Designing a binder for a winged helix-turn-helix regulator: worked questions

The target is a winged helix-turn-helix transcriptional regulator from Bacillota, a member of a family of proteins that typically bind DNA to control genes. The sequence used here may be one domain of it.

Target sequence: MENISKLNAAIYRNAQSIMNFKLRDLDIKSGQHDFFYVISKIEGISQKELSEHLYIGKSTTAKAVKSLVENGYVKRVKDQKDKRIYKLYLTDKGKEISFKIEATFLELVSTFSKCLSDKEEEQTLQALKKILNTLHEEKNKINSDID

The binder is a minibinder of 74 residues whose two long helices lie against the target. Its starting sequence is the first parent, the design that each variant is compared with.

Starting binder sequence: SSRRRRRLAREIRRLIKEAKDRAAELLQQAEEVAEEGGDGAEERRERLIAQAIDYIEWALRLAEMLEEVLAQED

Folding the sequences together gives this model.
């Protein structure tokens, strides 16, 4: 029997498969396109803010950023006011590929809009936001209990 | 309502403009390389033109996508 968890996982797997195929000529690991995309939209974002923006843990975010830096797409710049903070920017190489990644993400979003009415899309967005916030709160409780 | 579709359309239009601007810059560079000449100039020119064509193809694909998004309002 279908449930929200199973269906959400299937949607994610299919969306990721499409993105991986369309962006296969780039040196970006599966699942790391989202990190690049957010950096490209919000240059100067901190690594902490990036983690919070994506609802992904600090360790996973650090590994993704390290990979993007090693591949020459992203550079880290220490904030002059707080040297504990790294601000993230695209390199020239990163800027060269940002168009393709941004256009590909927009294509995916457009696909969702095509199969849903405006009302359906708004209702779905609100429902998914509620689920995400609930899961984020539960994850925070688990992390607090482990300590 | 259609607020998200209008934002999507604006983003698509921005990318169409960016693709056209990148293609124009690459074509300008190709002309400069051809005028300067030298070893490998024709090969460099051909690569710049190929890159510009890639952006033009993106602009056409984005224009089709924009038409689909706008058609949903009818």
């Amino acid at each position: 029997m279908e449930n929200i968890s199973k269906l959400n996982a299937a949607i994610y797997r299919n969306a990721q498969s499409i993105m991986n195929f369309k962006l296969r000529d780039l040196d970006i690991k599966s699942g790391q396109h989202d990190f690049f995309y957010v950096i490209s939209k919000i240059e100067g974002i901190s690594q902490k803010e990036l983690s919070e923006h994506l609802y992904i843990g600090k360790s996973t975010t650090a590994k993704a950023v390290k990979s993007l830096v090693e591949n020459g797409y992203v550079k880290r710049v220490k904030d002059q006011k707080d040297k504990r903070i790294y601000k993230l920017y695209l390199t020239d190489k990163g800027k060269e590929i940002s168009f393709k990644i941004e256009a590909t993400f927009l294509e995916l979003v457009s696909t969702f809009s095509k199969c849903l009415s405006d009302k359906e899309e708004e209702q779905t967005l609100q429902a998914l936001k509620k689920i995400l916030n609930t899961l984020h709160e539960e994850k925070n409780k688990i992390n607090s209990d482990i300590d | 309502s259609s607020r998200r579709r209008r934002r999507l359309a604006r983003e698509i239009r921005r990318l169409i403009k960016e693709a056209k601007d990148r293609a124009a810059e690459l074509l300008q560079q190709a002309e400069e390389v051809a005028e300067e000449g030298g070893d490998g100039a024709e090969e460099r020119r051909e690569r710049l033109i190929a890159q510009a064509i890639d952006y033009i193809e993106w602009a056409l694909r984005l224009a089709e996508m924009l038409e689909e998004v706008l058609a949903q309002e009818d």

Every structure and every verdict below comes from computation; nothing here has been measured in a laboratory.

The site is mostly helical, with a short loop at the target's Leu116 and Ser117. It mixes greasy residues (Phe99, Ala103, Leu106, Val109, Leu125) with basic ones (Lys41, Lys95, Lys100, Lys114) and acidic ones (Glu96, Glu102, Glu107, Asp118, Glu121). In the starting model, the target's Phe99 is the busiest point: the binder's Leu15, Glu18 and Ala19 on helix 1 and Tyr55, Trp58 and Leu62 on helix 2 all rest against it. Charged binder residues pair with target charges around it. A variant becomes the new parent only if it is predicted to bind better.

1. If the Glu18Ala/Glu68Gln/Gln72Phe variant were made, would it lose grip on the target?
Prediction: Yes, its grip would loosen, so the parent stays. On helix 1, Glu18 lies against the target's Phe99, and Ala18 hardly reaches it. On helix 2, Glu68 forms a salt bridge with the target's Lys114; glutamine carries no charge and cannot, which may be part of the loss. Phe72 does gain contact with Lys114, and the binder's Arg5 picks up hydrogen bonds to the backbone of Ser113 and Leu116, but Arg22 drops its hydrogen bonds to the backbone of Lys95 and Glu96.

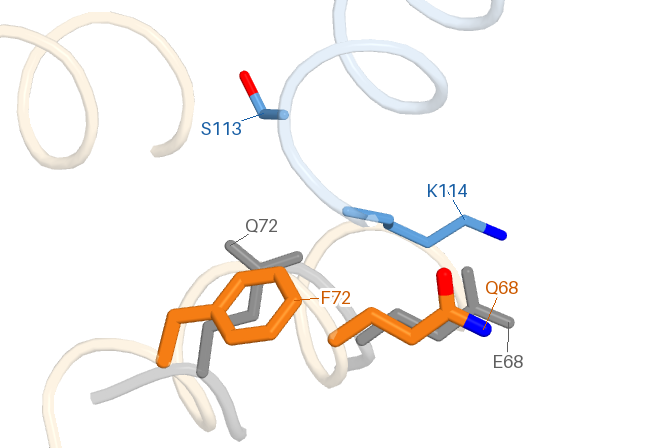
Close-up of Gln72Phe and Glu68Gln, with the old side chains gray, the new ones orange, and the target's Ser113 and Lys114 blue. Only one of the repeated predictions is pictured each time, with dashes for its possible hydrogen bonds; the text follows the consensus of the predictions, so the two can differ.

2. Does Glu18Leu/Leu62Trp improve binding, or is it a liability?
Prediction: It's a liability, and a large one; the parent is unchanged. Both positions face the target's Phe99, Glu18 from helix 1 and Leu62 from helix 2. With the substitutions in place, the model finds no dependable arrangement of the two proteins, so the new contacts cannot be read. One possible reason is size: tryptophan is much bulkier than leucine and may not fit at position 62.

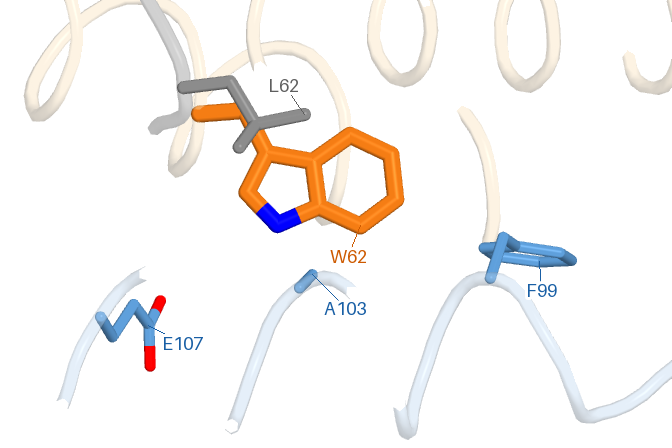
Close-up of Leu62Trp beside the target's Phe99, Ala103 and Glu107.

3. Could you possibly give me your verdict on Arg61His/Leu62Tyr: a help, a hindrance, or neither for binding the target?
Prediction: A hindrance, and a severe one, so the parent stays. These neighbors sit on helix 2. Arg61 forms a salt bridge with the target's Glu107, although the target's Lys22, a like charge, is also close; Leu62 rests against Phe99. Again the model gives no trustworthy placement for the variant. Tyrosine, too, is larger than leucine, so crowding at position 62 is a plausible cause, but the change at 61 may share the blame.

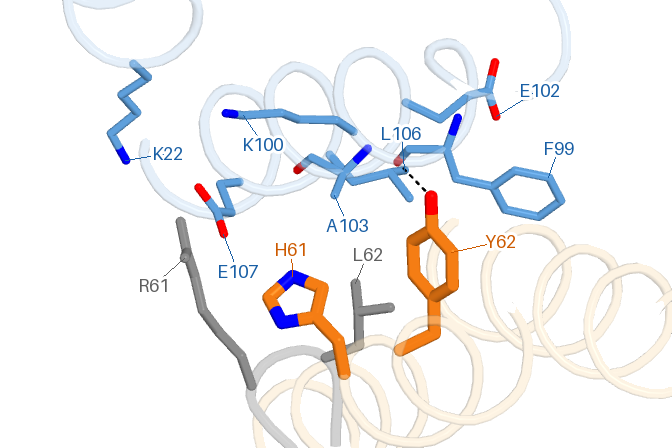
Close-up of Leu62Tyr and Arg61His near the target's Lys22, Phe99, Lys100, Glu102, Ala103, Leu106 and Glu107.

4. Is the Trp58Gly/Glu68Phe/Val69Ile variant worse at binding than the parent?
Prediction: Yes, far worse, and the parent holds. All three positions are on helix 2. Trp58 covers the target's Phe99 and Ala103, whereas glycine, with no side chain to offer, leaves only a trace of contact with Phe99. That lost surface probably matters. Phe68 swaps a salt bridge with Lys114 for simple contact with it, and residue 69 grazes Ser110 before and after. Elsewhere, Leu62 reaches Ala103, but Glu18 loses Phe99.

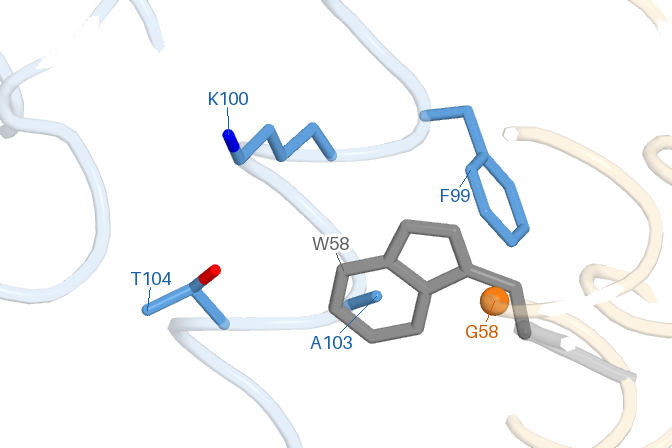
Close-up of Trp58Gly near the target's Phe99, Lys100, Ala103 and Thr104.

5. If the Arg3Pro/Ala19Gly variant were made, would it lose grip on the target?
Prediction: No, its grip stays about the same, and the parent is kept. Both residues are on helix 1. Position 3 has no lasting contact with the target with either residue. Ala19 makes a small contact with the target's Phe99, which nearly vanishes with glycine. Since alanine offers only a methyl group, there may be little there to lose.

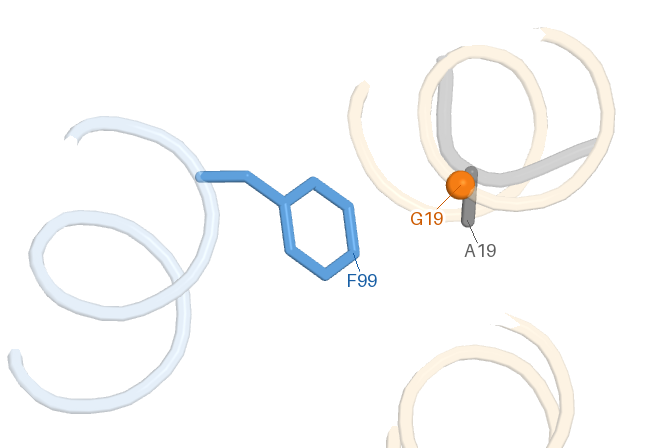
Close-up of Ala19Gly beside the target's Phe99.

6. Does Ile12Phe/Lys17Gln/Glu73Ile improve binding, or is it a liability?
Prediction: It improves binding, and this variant becomes the parent. On helix 1, Ile12 only grazes the target's Leu106, while Phe12 lies firmly against Leu106 and Ser110. A larger greasy side chain suits this greasy patch, a likely contributor. Positions 17 and 73 touch nothing on the target before or after, though their share cannot be ruled out. Arg5 also gains hydrogen bonds to the backbone of Ser113 and Leu116, while Met65 loses its contact with Leu106.

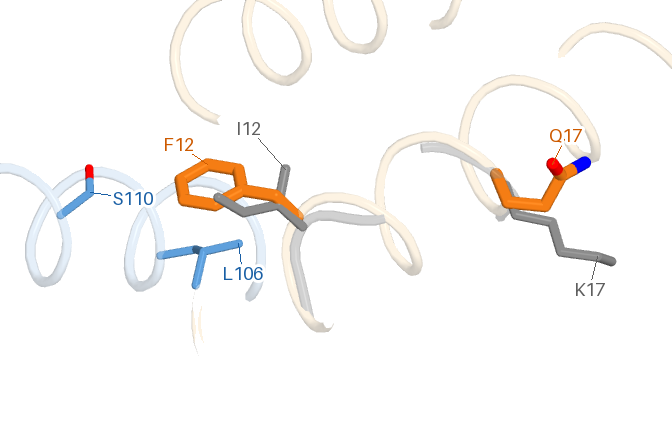
Close-up of Ile12Phe and Lys17Gln near the target's Leu106 and Ser110.

7. Could you possibly give me your verdict on Glu18Trp/Arg22Ser: a help, a hindrance, or neither for binding the target?
Prediction: Neither, really; the parent stays. The two positions are one turn apart on helix 1. Trp18 spreads from the target's Phe99 to Ser98 and Glu102 as well. Arg22, which hydrogen-bonds to the backbone of Lys95 and Glu96 and lies against Phe99, gives way to a serine that makes no lasting contact. The broader aromatic surface may offset what the shorter side chain gives up.

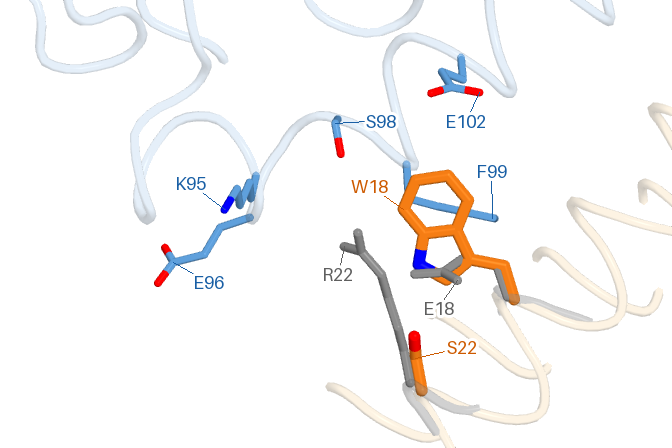
Close-up of Glu18Trp and Arg22Ser near the target's Lys95, Glu96, Ser98, Phe99 and Glu102.

8. Is the Arg14Thr/Arg22Leu variant worse at binding than the parent?
Prediction: Yes, worse, so the parent is retained. On helix 1, Arg14 forms a salt bridge with the target's Glu102, despite lying near Lys41, which is also positive. Arg22 holds the backbone of Lys95 and Glu96 and touches Phe99. Neither Thr14 nor Leu22 keeps a steady contact. Both replacements are uncharged, and the loss of polar partners is a reasonable explanation. The binder's Glu18 also ends up near Glu102, two negative charges side by side.

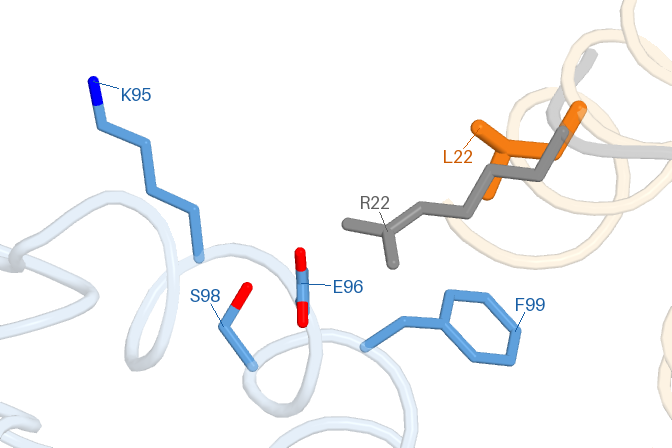
Close-up of Arg22Leu near the target's Lys95, Glu96, Ser98 and Phe99.

9. If the Leu15Phe/Glu18His variant were made, would it lose grip on the target?
Prediction: Yes, its grip would loosen greatly, and the parent stands. Leu15, on helix 1, nestles among the target's Phe99, Glu102, Ala103 and Leu106; Glu18, a turn later, meets Phe99. The model cannot settle how the variant sits, so there are no reliable new contacts to compare. Phenylalanine is bulkier than leucine and may not fit among so many neighbors, but the histidine could equally be involved.

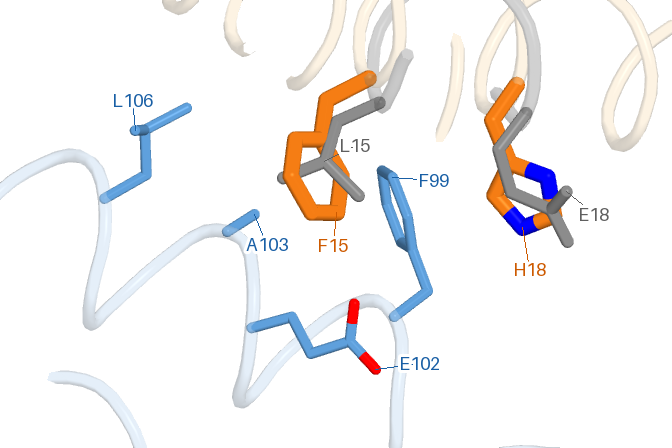
Close-up of Leu15Phe and Glu18His near the target's Phe99, Glu102, Ala103 and Leu106.

10. Does Ser2Gly/Arg4Met improve binding, or is it a liability?
Prediction: Neither; it's about neutral, and the parent remains. Ser2, in the loop before helix 1, hydrogen-bonds to the target's Asp118, and Gly2 still does so through its own backbone. Arg4, at the start of helix 1, touches Glu121 and Glu122 and forms a salt bridge with Glu122. Met4 cannot pair charges, but it touches both residues and adds Leu125, a greasy contact that may balance the loss.

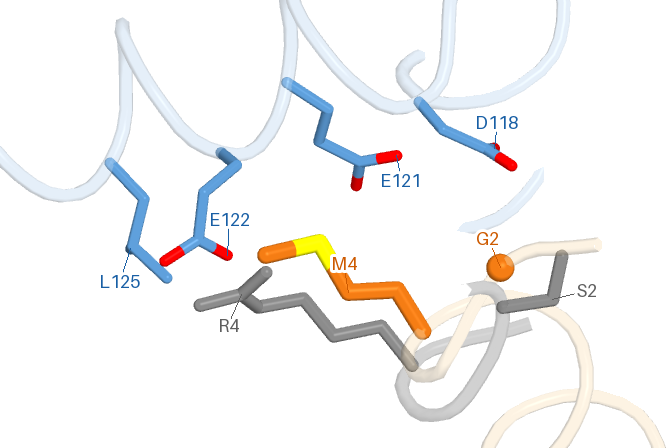
Close-up of Arg4Met and Ser2Gly near the target's Asp118, Glu121, Glu122 and Leu125.

11. Could you possibly give me your verdict on Arg5Lys/Leu8Ile: a help, a hindrance, or neither for binding the target?
Prediction: A help, and the variant becomes the parent. Both residues are on helix 1. Lys5 keeps the hydrogen bonds to the backbone of Ser113 and Leu116 and the salt bridge with Asp118, and it adds a hydrogen bond to Ser113 itself and a salt bridge with Glu121. A positive charge suits this acidic corner, and the extra partners may explain the gain. Ile8 keeps Ser110 but trades Leu106 for Val109. The two effects cannot be separated.

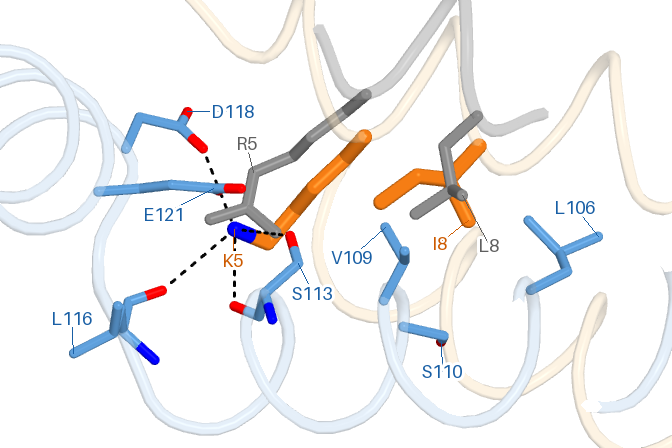
Close-up of Arg5Lys and Leu8Ile near the target's Leu106, Val109, Ser110, Ser113, Leu116, Asp118 and Glu121.

12. Is the Arg4Asn/Leu26Asn variant worse at binding than the parent?
Prediction: No, it's better, and it takes over as the parent. At position 4, arginine touches the target's Glu121 and Leu125 and forms a salt bridge with Glu122; asparagine keeps only Glu121. Position 26, farther along helix 1, has no lasting contact with either residue. On paper, then, the interface shrinks, and the contacts do not explain the predicted gain.

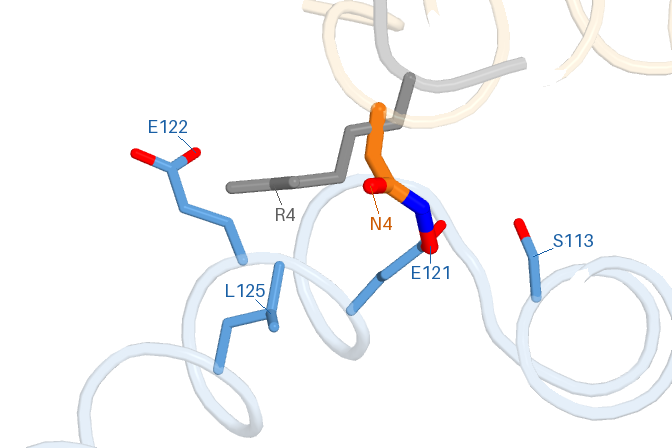
Close-up of Arg4Asn near the target's Ser113, Glu121, Glu122 and Leu125.

13. If the Glu18Gln/Tyr55Val variant were made, would it lose grip on the target?
Prediction: Yes, its grip would loosen greatly, and the parent is kept. Glu18 on helix 1 and Tyr55 on helix 2 both rest against the target's Phe99, and both replacements leave only slight contact there. Arg22 also lets go of Phe99 and of its hydrogen bond to Ser98. Valine is smaller than tyrosine and has no aromatic ring, so Phe99 is probably left poorly covered.

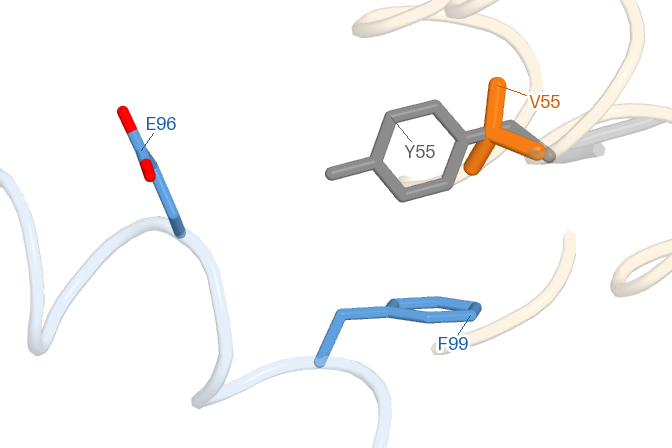
Close-up of Tyr55Val near the target's Glu96 and Phe99.

14. Does Arg3Pro/Glu31Lys/Glu67Lys improve binding, or is it a liability?
Prediction: Neither; it's close to neutral, and the parent stays. Positions 3 and 31 are on helix 1 and position 67 is on helix 2. None holds a steady contact with the target before or after, even though two of the changes reverse a charge. Distance from the target is the simplest explanation. The one shift nearby is that Trp58 now also touches Glu107.

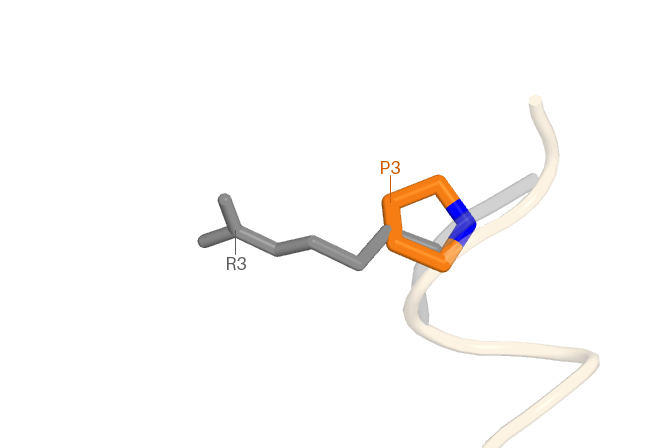
Close-up of Arg3Pro, with no target residue close enough to be drawn.

15. Could you possibly give me your verdict on Ser2His/Gln51Lys: a help, a hindrance, or neither for binding the target?
Prediction: Neither, really; the parent is unchanged. His2 keeps the hydrogen bond to the target's Asp118, now through its backbone, so the larger side chain adds no listed contact. Lys51, on helix 2, comes only marginally near Glu96, where glutamine had no lasting contact. Lys5 loses its salt bridge with Asp118, yet the prediction hardly moves, and the contacts do not show why.

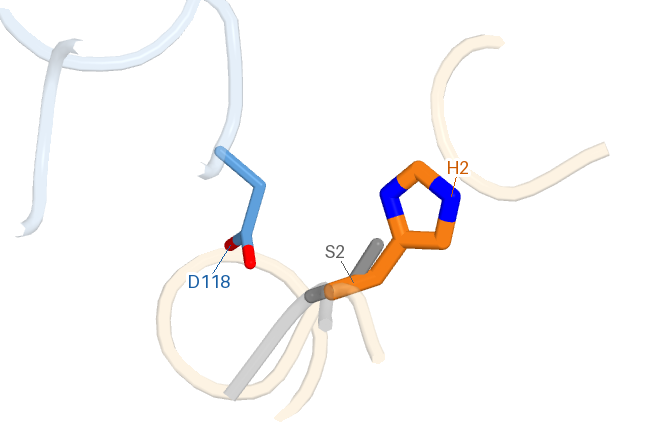
Close-up of Ser2His beside the target's Asp118.

16. Is the Lys5Arg/Trp58Phe variant worse at binding than the parent?
Prediction: Yes, far worse, so the parent holds. Arg5 keeps the backbone hydrogen bonds at Ser113 and Leu116 and the salt bridge with Asp118, but loses the hydrogen bond to Ser113 itself and the salt bridge with Glu121. Phe58 touches the same residues as tryptophan: Phe99, Lys100 and Ala103. Phenylalanine is smaller, so it may cover them less fully. Even so, the listed contacts do not account for so large a drop.

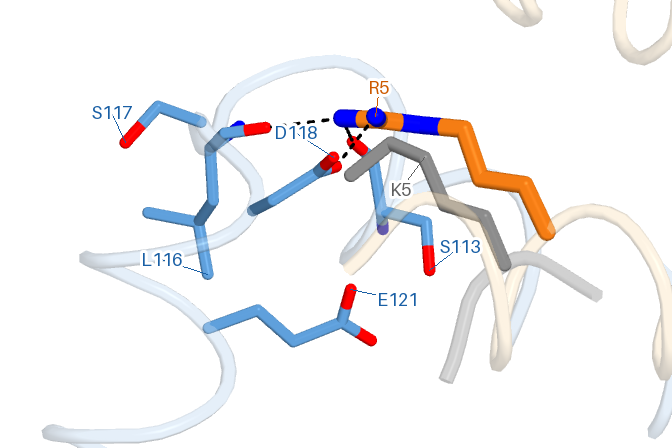
Close-up of Lys5Arg near the target's Ser113, Leu116, Ser117, Asp118 and Glu121.

17. If the Trp58Tyr/Gln72Ile variant were made, would it lose grip on the target?
Prediction: Yes, its grip would loosen, and the parent stays. Both positions are on helix 2. Tyr58 still meets the target's Phe99 and Ala103 but no longer Lys100. Gln72 touches Lys114 and hydrogen-bonds to its backbone; Ile72 keeps the touch alone. Isoleucine's side chain cannot form hydrogen bonds, which may account for some of the loss.

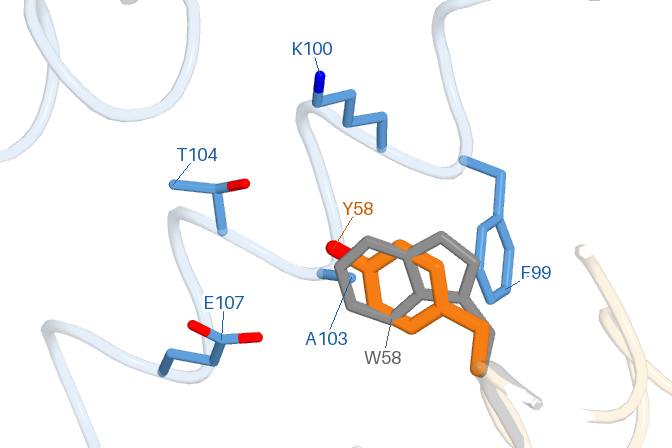
Close-up of Trp58Tyr near the target's Phe99, Lys100, Ala103, Thr104 and Glu107.

The best design overall is therefore the Arg4Asn/Leu26Asn variant, which also carries Ile12Phe, Lys17Gln, Glu73Ile, Arg5Lys and Leu8Ile. It is predicted to bind far better than the starting design, and its modelled interface is a confident one.

Final binder sequence: SSRNKRRIAREFRRLIQEAKDRAAENLQQAEEVAEEGGDGAEERRERLIAQAIDYIEWALRLAEMLEEVLAQID

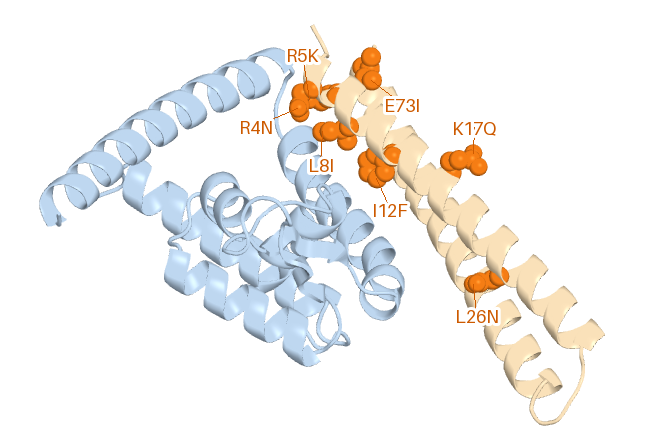
The whole final complex, with the target pale blue, the binder pale orange, and the side chains that differ from the start shown as orange spheres.

What this target wants from a binder

The predictions favor a snug, largely greasy cover over the target's Phe99, built from both helices. Tryptophan is the best choice seen at position 58: glycine, phenylalanine and tyrosine all appear in weaker variants, though never alone. Leucine is favored at 62 and 15, where the larger aromatics tried came with severe predicted losses, and tyrosine is favored at 55. Other substitutions accompanied each of these, so the lessons are strong hints rather than proof.

Position 18 is less simple. Glutamate stays in the best design, and alanine, leucine, histidine and glutamine all appear in losing variants, but tryptophan is tolerated alongside Arg22Ser. Toward Leu106 and Ser110, phenylalanine at 12 looks favorable, and isoleucine at 8 came with a gain.

Around this core, charges should be matched. A positive residue at 5 suits the target's Asp118 and Glu121, with lysine apparently preferred to arginine. Arg14 pairs with Glu102, and Glu68 with Lys114; losing either pairing accompanied weaker predictions. Gln72 is worth keeping for its hydrogen bond to the backbone at Lys114. Arg22 is useful but perhaps replaceable, depending on its neighbors. More contact is not always better: asparagine at 4 touches less than arginine, yet arrived with a predicted gain.

Positions 3, 31 and 67 appear free to vary, and position 2 accepts glycine or histidine. What to avoid is shrinking the aromatic cover over Phe99, crowding the leucine positions with larger rings, and giving up charged partners without replacement.